The surface that the binder comes to cover is a short helix and the loop that follows it, on a CoA transferase from an archaeon. The helix mixes small, hydrophobic and charged side chains, and the loop carries several glutamates. The binder is a nanobody of 112 residues, with three variable loops, CDR1 to CDR3. All structures and binding outcomes here are computed, and none has been tested by experiment.

The target sequence, possibly one domain of the enzyme, is: MPYRAFQAADGEVAIAVGSDAQWAKLVAALELTLPEDAEWSTNPSRVTDRVRVETCVAKAVAPLTRAEVEARLVGVPCAPVNRILEALDDAQAKATGARIETDGVPHVASPHRFHT

The starting nanobody is: EVQLVESGGGLVQAGGSLRLSCVASGITISNRALAWYRQPPGNERDWVATIWGGIPVAADSVKGRFTVSRDNAKNTLYLQMNSLEPEDTATYYCWDFNRRIWGQGTLVTVSS

Predicted complex (target, then binder):
Amino acid sequence: MPYRAFQAADGEVAIAVGSDAQWAKLVAALELTLPEDAEWSTNPSRVTDRVRVETCVAKAVAPLTRAEVEARLVGVPCAPVNRILEALDDAQAKATGARIETDGVPHVASPHRFHT
Amino acid sequence: EVQLVESGGGLVQAGGSLRLSCVASGITISNRALAWYRQPPGNERDWVATIWGGIPVAADSVKGRFTVSRDNAKNTLYLQMNSLEPEDTATYYCWDFNRRIWGQGTLVTVSS
Repeated sequence: MPYRAFQAADGEVAIAVGSDAQWAKLVAALELTLPEDAEWSTNPSRVTDRVRVETCVAKAVAPLTRAEVEARLVGVPCAPVNRILEALDDAQAKATGARIETDGVPHVASPHRFHT
Repeated sequence: EVQLVESGGGLVQAGGSLRLSCVASGITISNRALAWYRQPPGNERDWVATIWGGIPVAADSVKGRFTVSRDNAKNTLYLQMNSLEPEDTATYYCWDFNRRIWGQGTLVTVSS
């Protein structure tokens, strides 16, 4: 962790830290200010202190655009959330009146939203 | 008072090796995210390597050539630099992510 969306200046960006090495890259790239007592070198330690970890990352992301976050986080999985949601919402709107709900297809659902 | 003091820089020929030291005072380094950065002449500071929780991570540009380590008894962070290239010429800084402090830097010059 972290493995979630964060609010950037121009929308949300999803960040998915899959290893402790990716975490160390993120800390350097976003120039995080770590609490004095932060022992966040391992995923279990970050999970134990999830709220402070996520707050620290959120503060660093908030002033950046989603593009700036992507440019800084080379080697750390991240993508703008709004582009994904905008594409899904547009396809869903076009299908609203005619679409029968079908599981397992690229789904743009009625009644409004599907999630797994 | 927290201080970081780098040493070990100097002139070295390409292909050579050098070990930098960063002695910390006012903190215990074993629990901290400590890093080496470098500033090439006329350029911005670049991240080189971090050690945190005993786990070293290095930038791709130096991976396999540079190794960060620490000696908790001496409260000292090290950077072992092997296979040095002229592009490694820079002032090298120690950085503490928790206090956001820099050392004074130590100059490394790699000649061809």

Residues are numbered sequentially along each chain, not by an antibody scheme. Each design is built from the best one so far, called the baseline. The first baseline is the starting nanobody, which the model cannot place reliably on the target.

The first design puts tryptophan in place of the binder's Arg100, a CDR3 residue with no assignable contacts as yet. The substitution weakens predicted binding. The variant also lacks a reliable pose, so the cost of trading a flexible cation for a bulky ring cannot be traced to any contact.

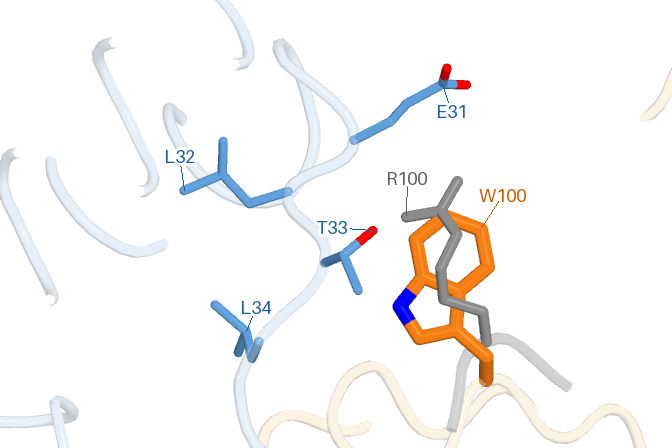
Tryptophan (orange) in place of Arg100 (gray), with target residues Glu31 to Leu34 (blue). Each close-up shows one of several predicted models, with close polar atoms joined by dashes; only those that persist from model to model count as bonds in the text.

Next, lysine stands in place of the binder's Arg99, whose partners are equally undefined. The variant is predicted to be neither appreciably stronger nor weaker, and is not kept. Lys99 does form a salt bridge with the target's Glu36, suggesting that a positive charge suits this position.

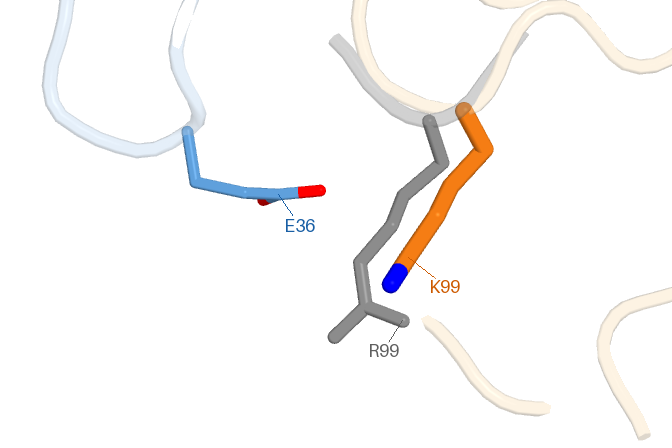
Lysine in place of Arg99, with the target's Glu36.

Aspartate in place of Phe97, another CDR3 residue without known contacts, makes predicted binding weaker. The pose remains uncertain. The substitution removes a large hydrophobic surface and adds a charge, and either could be responsible.

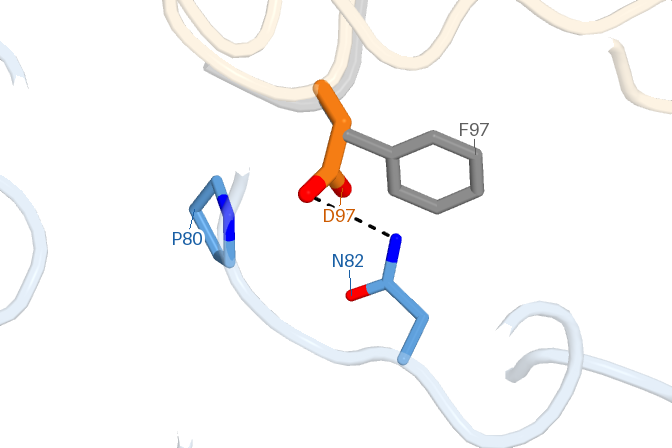
Aspartate in place of Phe97, with the old binder laid onto the new pose and the target's Pro80 and Asn82 drawn.

Leucine in place of the same Phe97 is expected to weaken binding. Again no trustworthy pose emerges, but leucine is nonpolar, so hydrophobicity alone seems insufficient here.

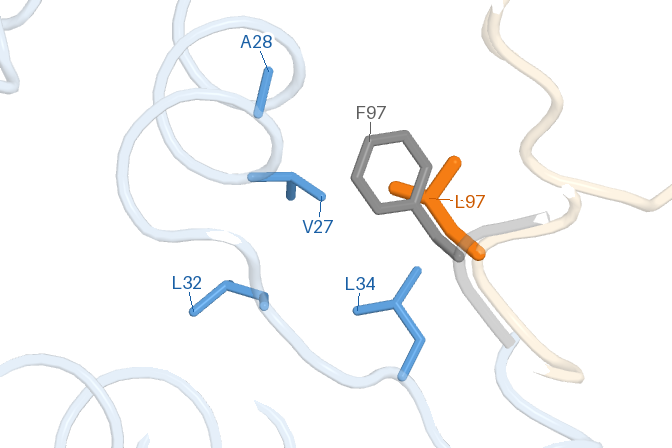
Leucine in place of Phe97, with the target's Val27, Ala28, Leu32 and Leu34.

A design in CDR2 combines tyrosine in place of Ile55 with isoleucine in place of Val57, neither of which has established contacts. The pair weakens predicted binding. Both side chains grow, but the placement stays unresolved and their effects cannot be separated.

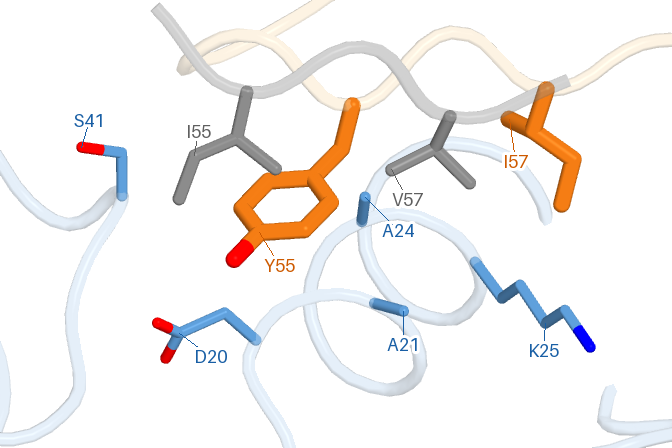
Tyrosine in place of Ile55 and isoleucine in place of Val57, with the target's Asp20, Ala21, Ala24, Lys25 and Ser41.

Back in CDR3, another design has isoleucine in place of Phe97. It is modelled as the weaker binder and has no dependable pose. Branching nearer the backbone does not appear to make up for the missing ring.

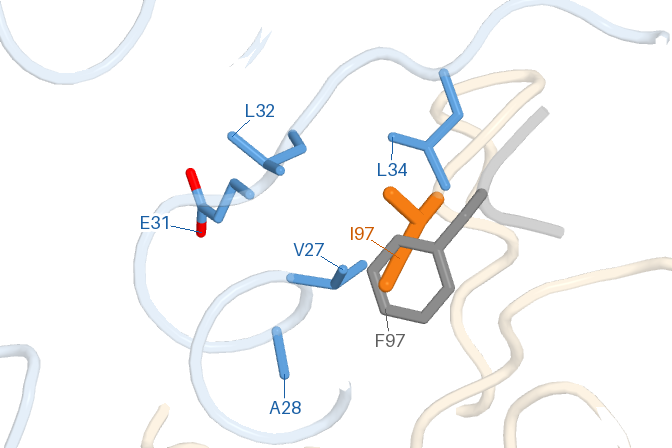
Isoleucine in place of Phe97, with the target's Val27, Ala28, Glu31, Leu32 and Leu34.

Valine in place of Phe97 makes computed binding weaker as well. No contacts can be assigned, but the series suggests that the position needs the size or flat shape of phenylalanine.

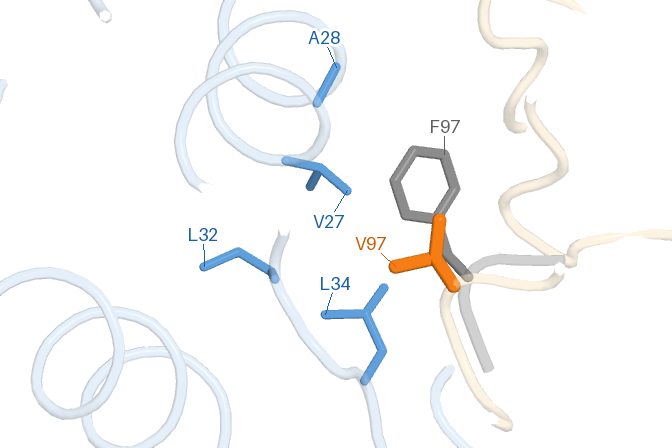
Valine in place of Phe97, with the target's Val27, Ala28, Leu32 and Leu34.

Asparagine in place of Arg100, still on the starting nanobody, is expected to weaken binding. The pose is again undetermined. Asparagine and tryptophan both give up arginine's charge and long, flexible reach, which may be their shared fault.

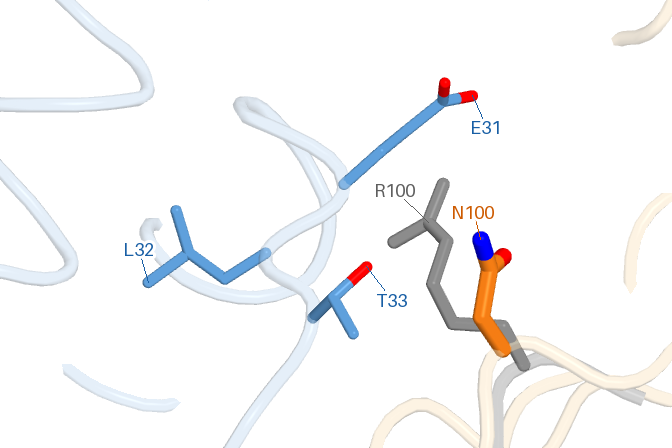
Asparagine in place of Arg100, with the target's Glu31, Leu32 and Thr33.

The next design puts tyrosine in place of the binder's Trp52, a CDR2 residue with no defined partners. This greatly strengthens predicted binding, and the design becomes the baseline. The nanobody now has a credible pose, with Tyr52 resting against the target's Trp23, Val27, Leu34, Trp40 and Ser41 and hydrogen bonding to the backbone of Trp40. The smaller ring probably fits this largely hydrophobic site between helix and loop better, while its hydroxyl can satisfy a backbone polar group.

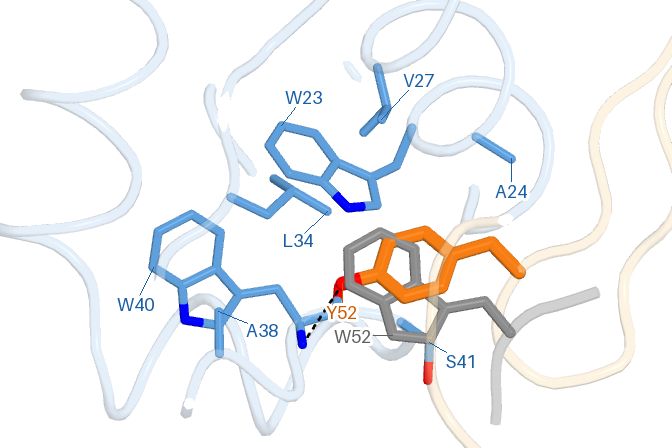
Tyrosine in place of Trp52, with the target's Trp23, Val27, Leu34, Trp40 and Ser41.

Glutamate then goes in place of the adjacent Gly53, which only grazes the target's Ser41. The variant is predicted to be a far weaker binder, and the reliable pose is lost. There may be too little room for a side chain, or the CDR2 turn may need a backbone conformation that glycine adopts most easily.

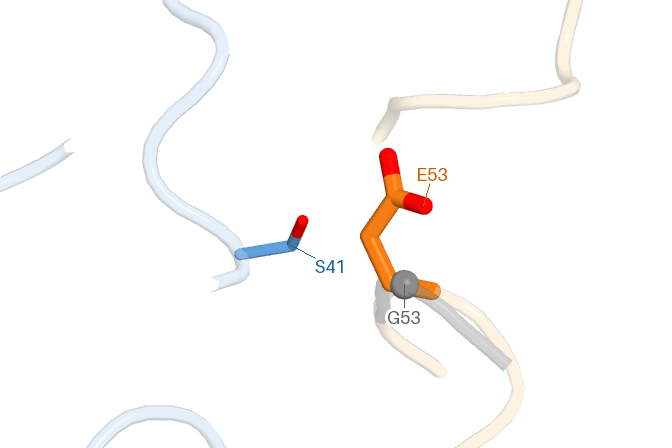
Glutamate in place of Gly53, with the target's Ser41.

The binder's Asn98, in CDR3, lies against the target's Leu34 and hydrogen bonds to the backbone of Pro35. Glutamine in its place makes predicted binding much the same, and asparagine is retained. Gln98 touches Leu34 and Glu36 but lacks the hydrogen bond, so the gain and loss may roughly cancel.

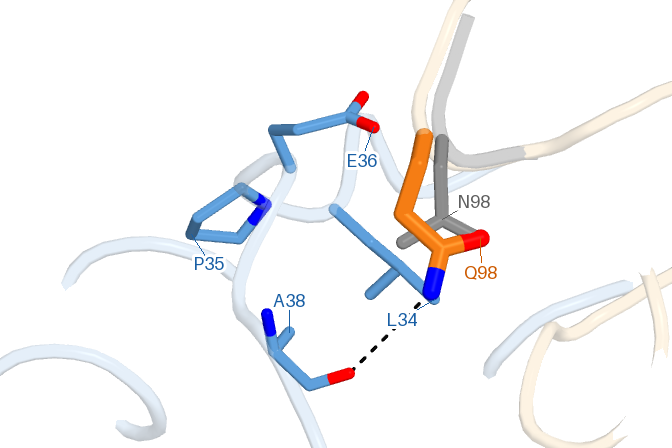
Glutamine in place of Asn98, with the target's Leu34, Pro35, Glu36 and Ala38.

Threonine in place of Pro56 alters a CDR2 residue that makes no lasting contact with the target. It is expected to improve binding and is carried forward. Thr56 makes no lasting contact either, and the binder's Asn98 stops packing against the target's Leu34, so contacts do not explain the gain. Removing proline's constraint may let CDR2 settle more favorably.

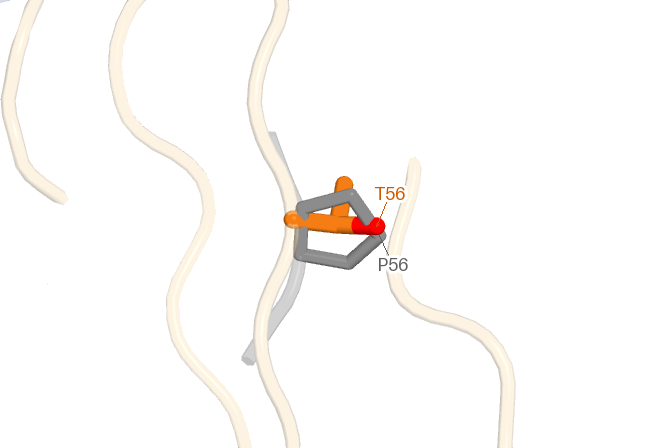
Threonine in place of Pro56, with no target residue near enough to be drawn.

The following design has glycine in place of Asn31, a CDR1 residue with no persistent target contact, and threonine in place of Ile55, which rests on the target's Asp20 and Ala21. Together they strengthen predicted binding, and both enter the baseline. Gly31 remains out of steady contact, and Thr55 touches only Ala21. A smaller, more polar side chain might sit more comfortably near the acidic Asp20, but neither substitution can be credited alone.

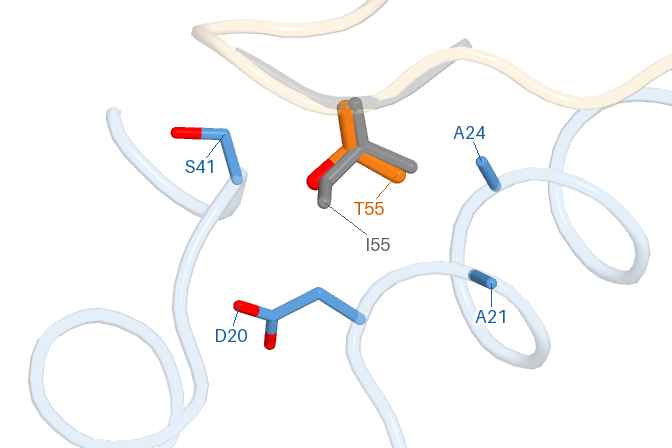
Threonine in place of Ile55, with the target's Asp20, Ala21, Ala24 and Ser41.

Lysine in place of Arg32, in CDR1, changes a residue that forms a salt bridge with the target's Glu36. The variant is modelled as the weaker binder. Lys32 hydrogen bonds to the backbone of Glu36, and the salt bridge is gone. Since the charge is unchanged, arginine's reach and broad guanidinium group are probably what secure the carboxylate.

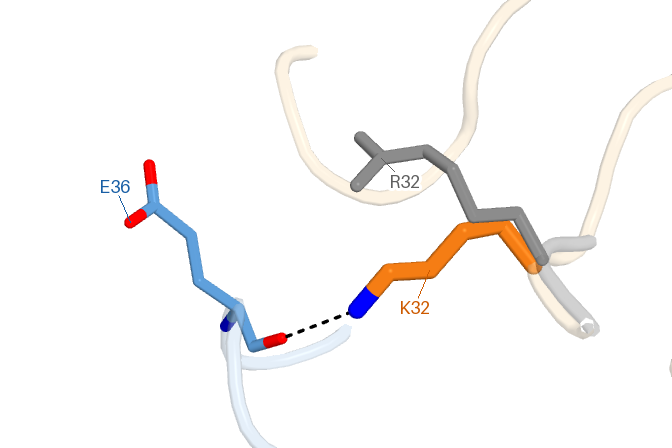
Lysine in place of Arg32, with the target's Glu36.

A CDR3 design pairs aspartate in place of Asn98 with glutamine in place of Arg100. In the baseline, Asn98 hydrogen bonds to the target's backbone at Leu34 and Pro35, while Arg100 bonds to the backbone at Glu31 and Leu32 and both packs against and bonds to Thr33. The pair makes predicted binding far weaker, leaving no reliable pose. Adding a negative charge and removing a positive one beside an acidic loop is a plausible cause, as is the loss of hydrogen bond donors, though the share of each substitution is unknown.

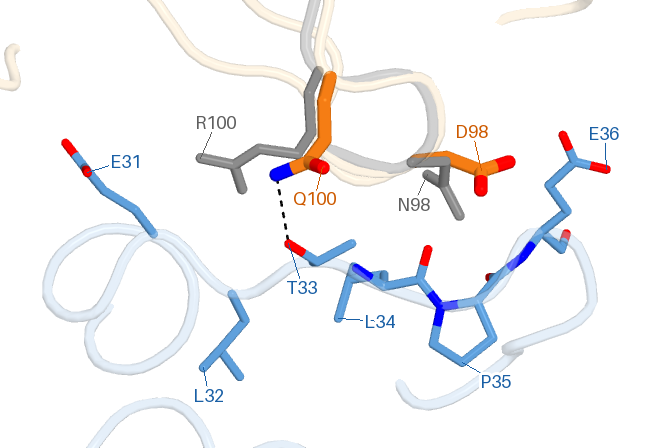
Aspartate in place of Asn98 and glutamine in place of Arg100, with target residues Glu31 to Glu36.

Serine in place of Asn98, on its own, alters the same link to the backbone of Leu34 and Pro35. It is expected to improve binding and joins the baseline. Ser98 keeps a hydrogen bond to Leu34, gives up the one to Pro35, and packs against the target's Glu36. Glutamine also reached Glu36 but made no backbone bond, so serine's advantage may lie in being compact enough to do both.

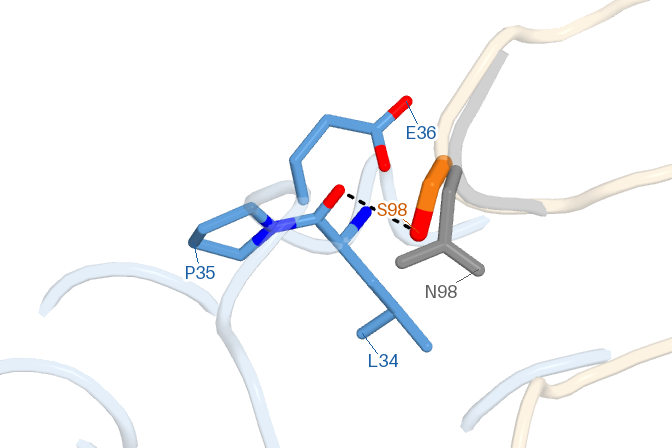
Serine in place of Asn98, with the target's Leu34, Pro35 and Glu36.

Arginine goes in place of the binder's Tyr52, which sits against the target's Trp23, Leu34, Trp40 and Ser41 and bonds to the Trp40 backbone. This greatly weakens predicted binding, and the nanobody can no longer be placed with confidence. A flexible, charged side chain is probably a poor occupant of a mostly nonpolar site that suits a single aromatic ring.

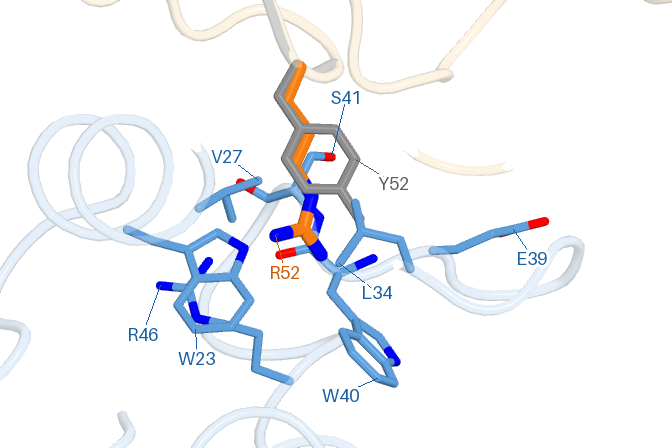
Arginine in place of Tyr52, with the variant laid onto the earlier pose and the target's Trp23, Val27, Leu34, Trp40 and Arg46 among the residues drawn.

Methionine in place of Phe97 tests a residue now seen to cover the target's Val27, Ala28 and Leu34 and to share a main-chain hydrogen bond with Leu34. The variant is predicted to be a far weaker binder. Met97 touches the same residues, but the hydrogen bond disappears. The rigid ring may both fill this patch and hold the CDR3 backbone in position, which would also account for the results with aspartate, leucine, isoleucine and valine.

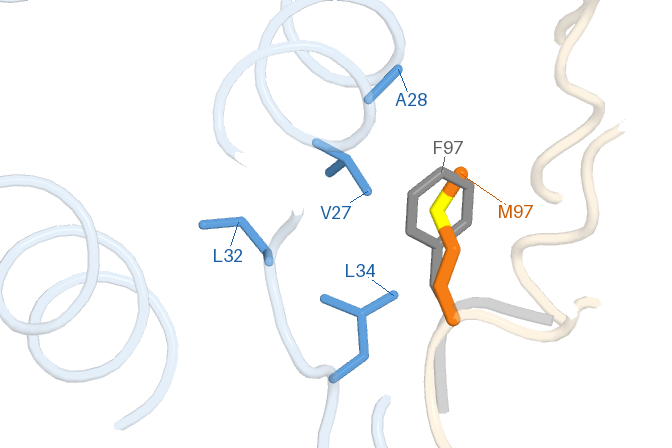
Methionine in place of Phe97, with the target's Val27, Ala28, Leu32 and Leu34.

Leucine in place of Gly53, which still just brushes the target's Ser41, makes computed binding far weaker. Leu53 packs against Ser41, and the binder's framework residue Tyr37 gains a hydrogen bond to the backbone of the target's Ala28, so the added contacts do not explain the loss. Since charged and nonpolar replacements both fare badly, crowding or backbone strain is the likelier cause.

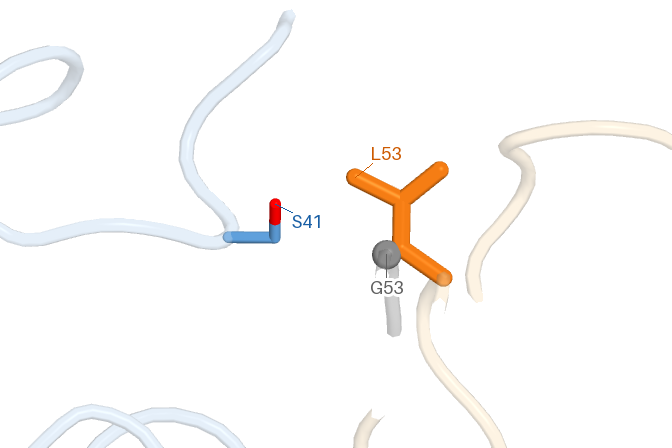
Leucine in place of Gly53, with the target's Ser41.

The best design overall carries glycine in place of Asn31, tyrosine in place of Trp52, threonine in place of both Ile55 and Pro56, and serine in place of Asn98. It is predicted to bind far more strongly than the starting nanobody, with a confidently modelled interface.

Its sequence is: EVQLVESGGGLVQAGGSLRLSCVASGITISGRALAWYRQPPGNERDWVATIYGGTTVAADSVKGRFTVSRDNAKNTLYLQMNSLEPEDTATYYCWDFSRRIWGQGTLVTVSS

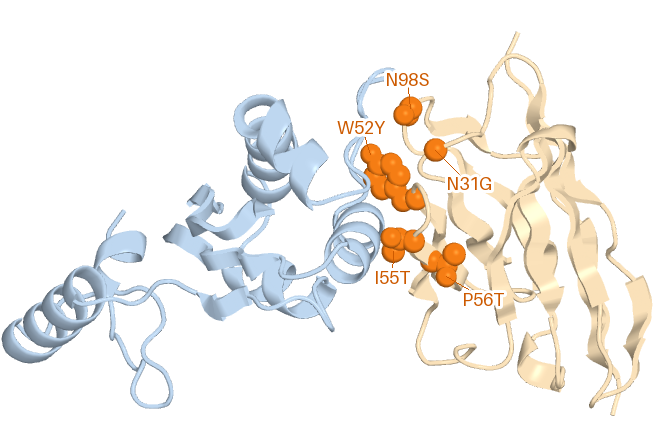
The final complex, with the target pale blue, the binder pale orange, and the side chains that differ from the start as orange spheres.

On this target, the predictions favor two aromatic anchors in the binder. Tyrosine at 52 occupies the site formed by the target's Trp23, Leu34, Trp40 and Ser41, and phenylalanine at 97 covers Val27, Ala28 and Leu34. Further packing on the helix comes from the binder's Trp47 against Ala28, Val57 against Ala21, Ala24 and Lys25, and Thr55, which in the final model touches Asp20 as well as Ala21.

Along the target's acidic loop, the predictions favor positive charges and hydrogen bond donors. The binder's Arg32 and Arg99 both pair with Glu36, with lysine tolerated at 99, on the starting nanobody, but not at 32. Arg100 holds the stretch from Glu31 to Thr33, and a small serine at 98 bonds to the backbone of Leu34. Away from direct contact, threonine is preferred to proline at 56. The models argue against replacing the glycine at 53, against tryptophan or arginine at 52, against aliphatic or acidic residues at 97, and against making CDR3 less positive where it meets the target's glutamates.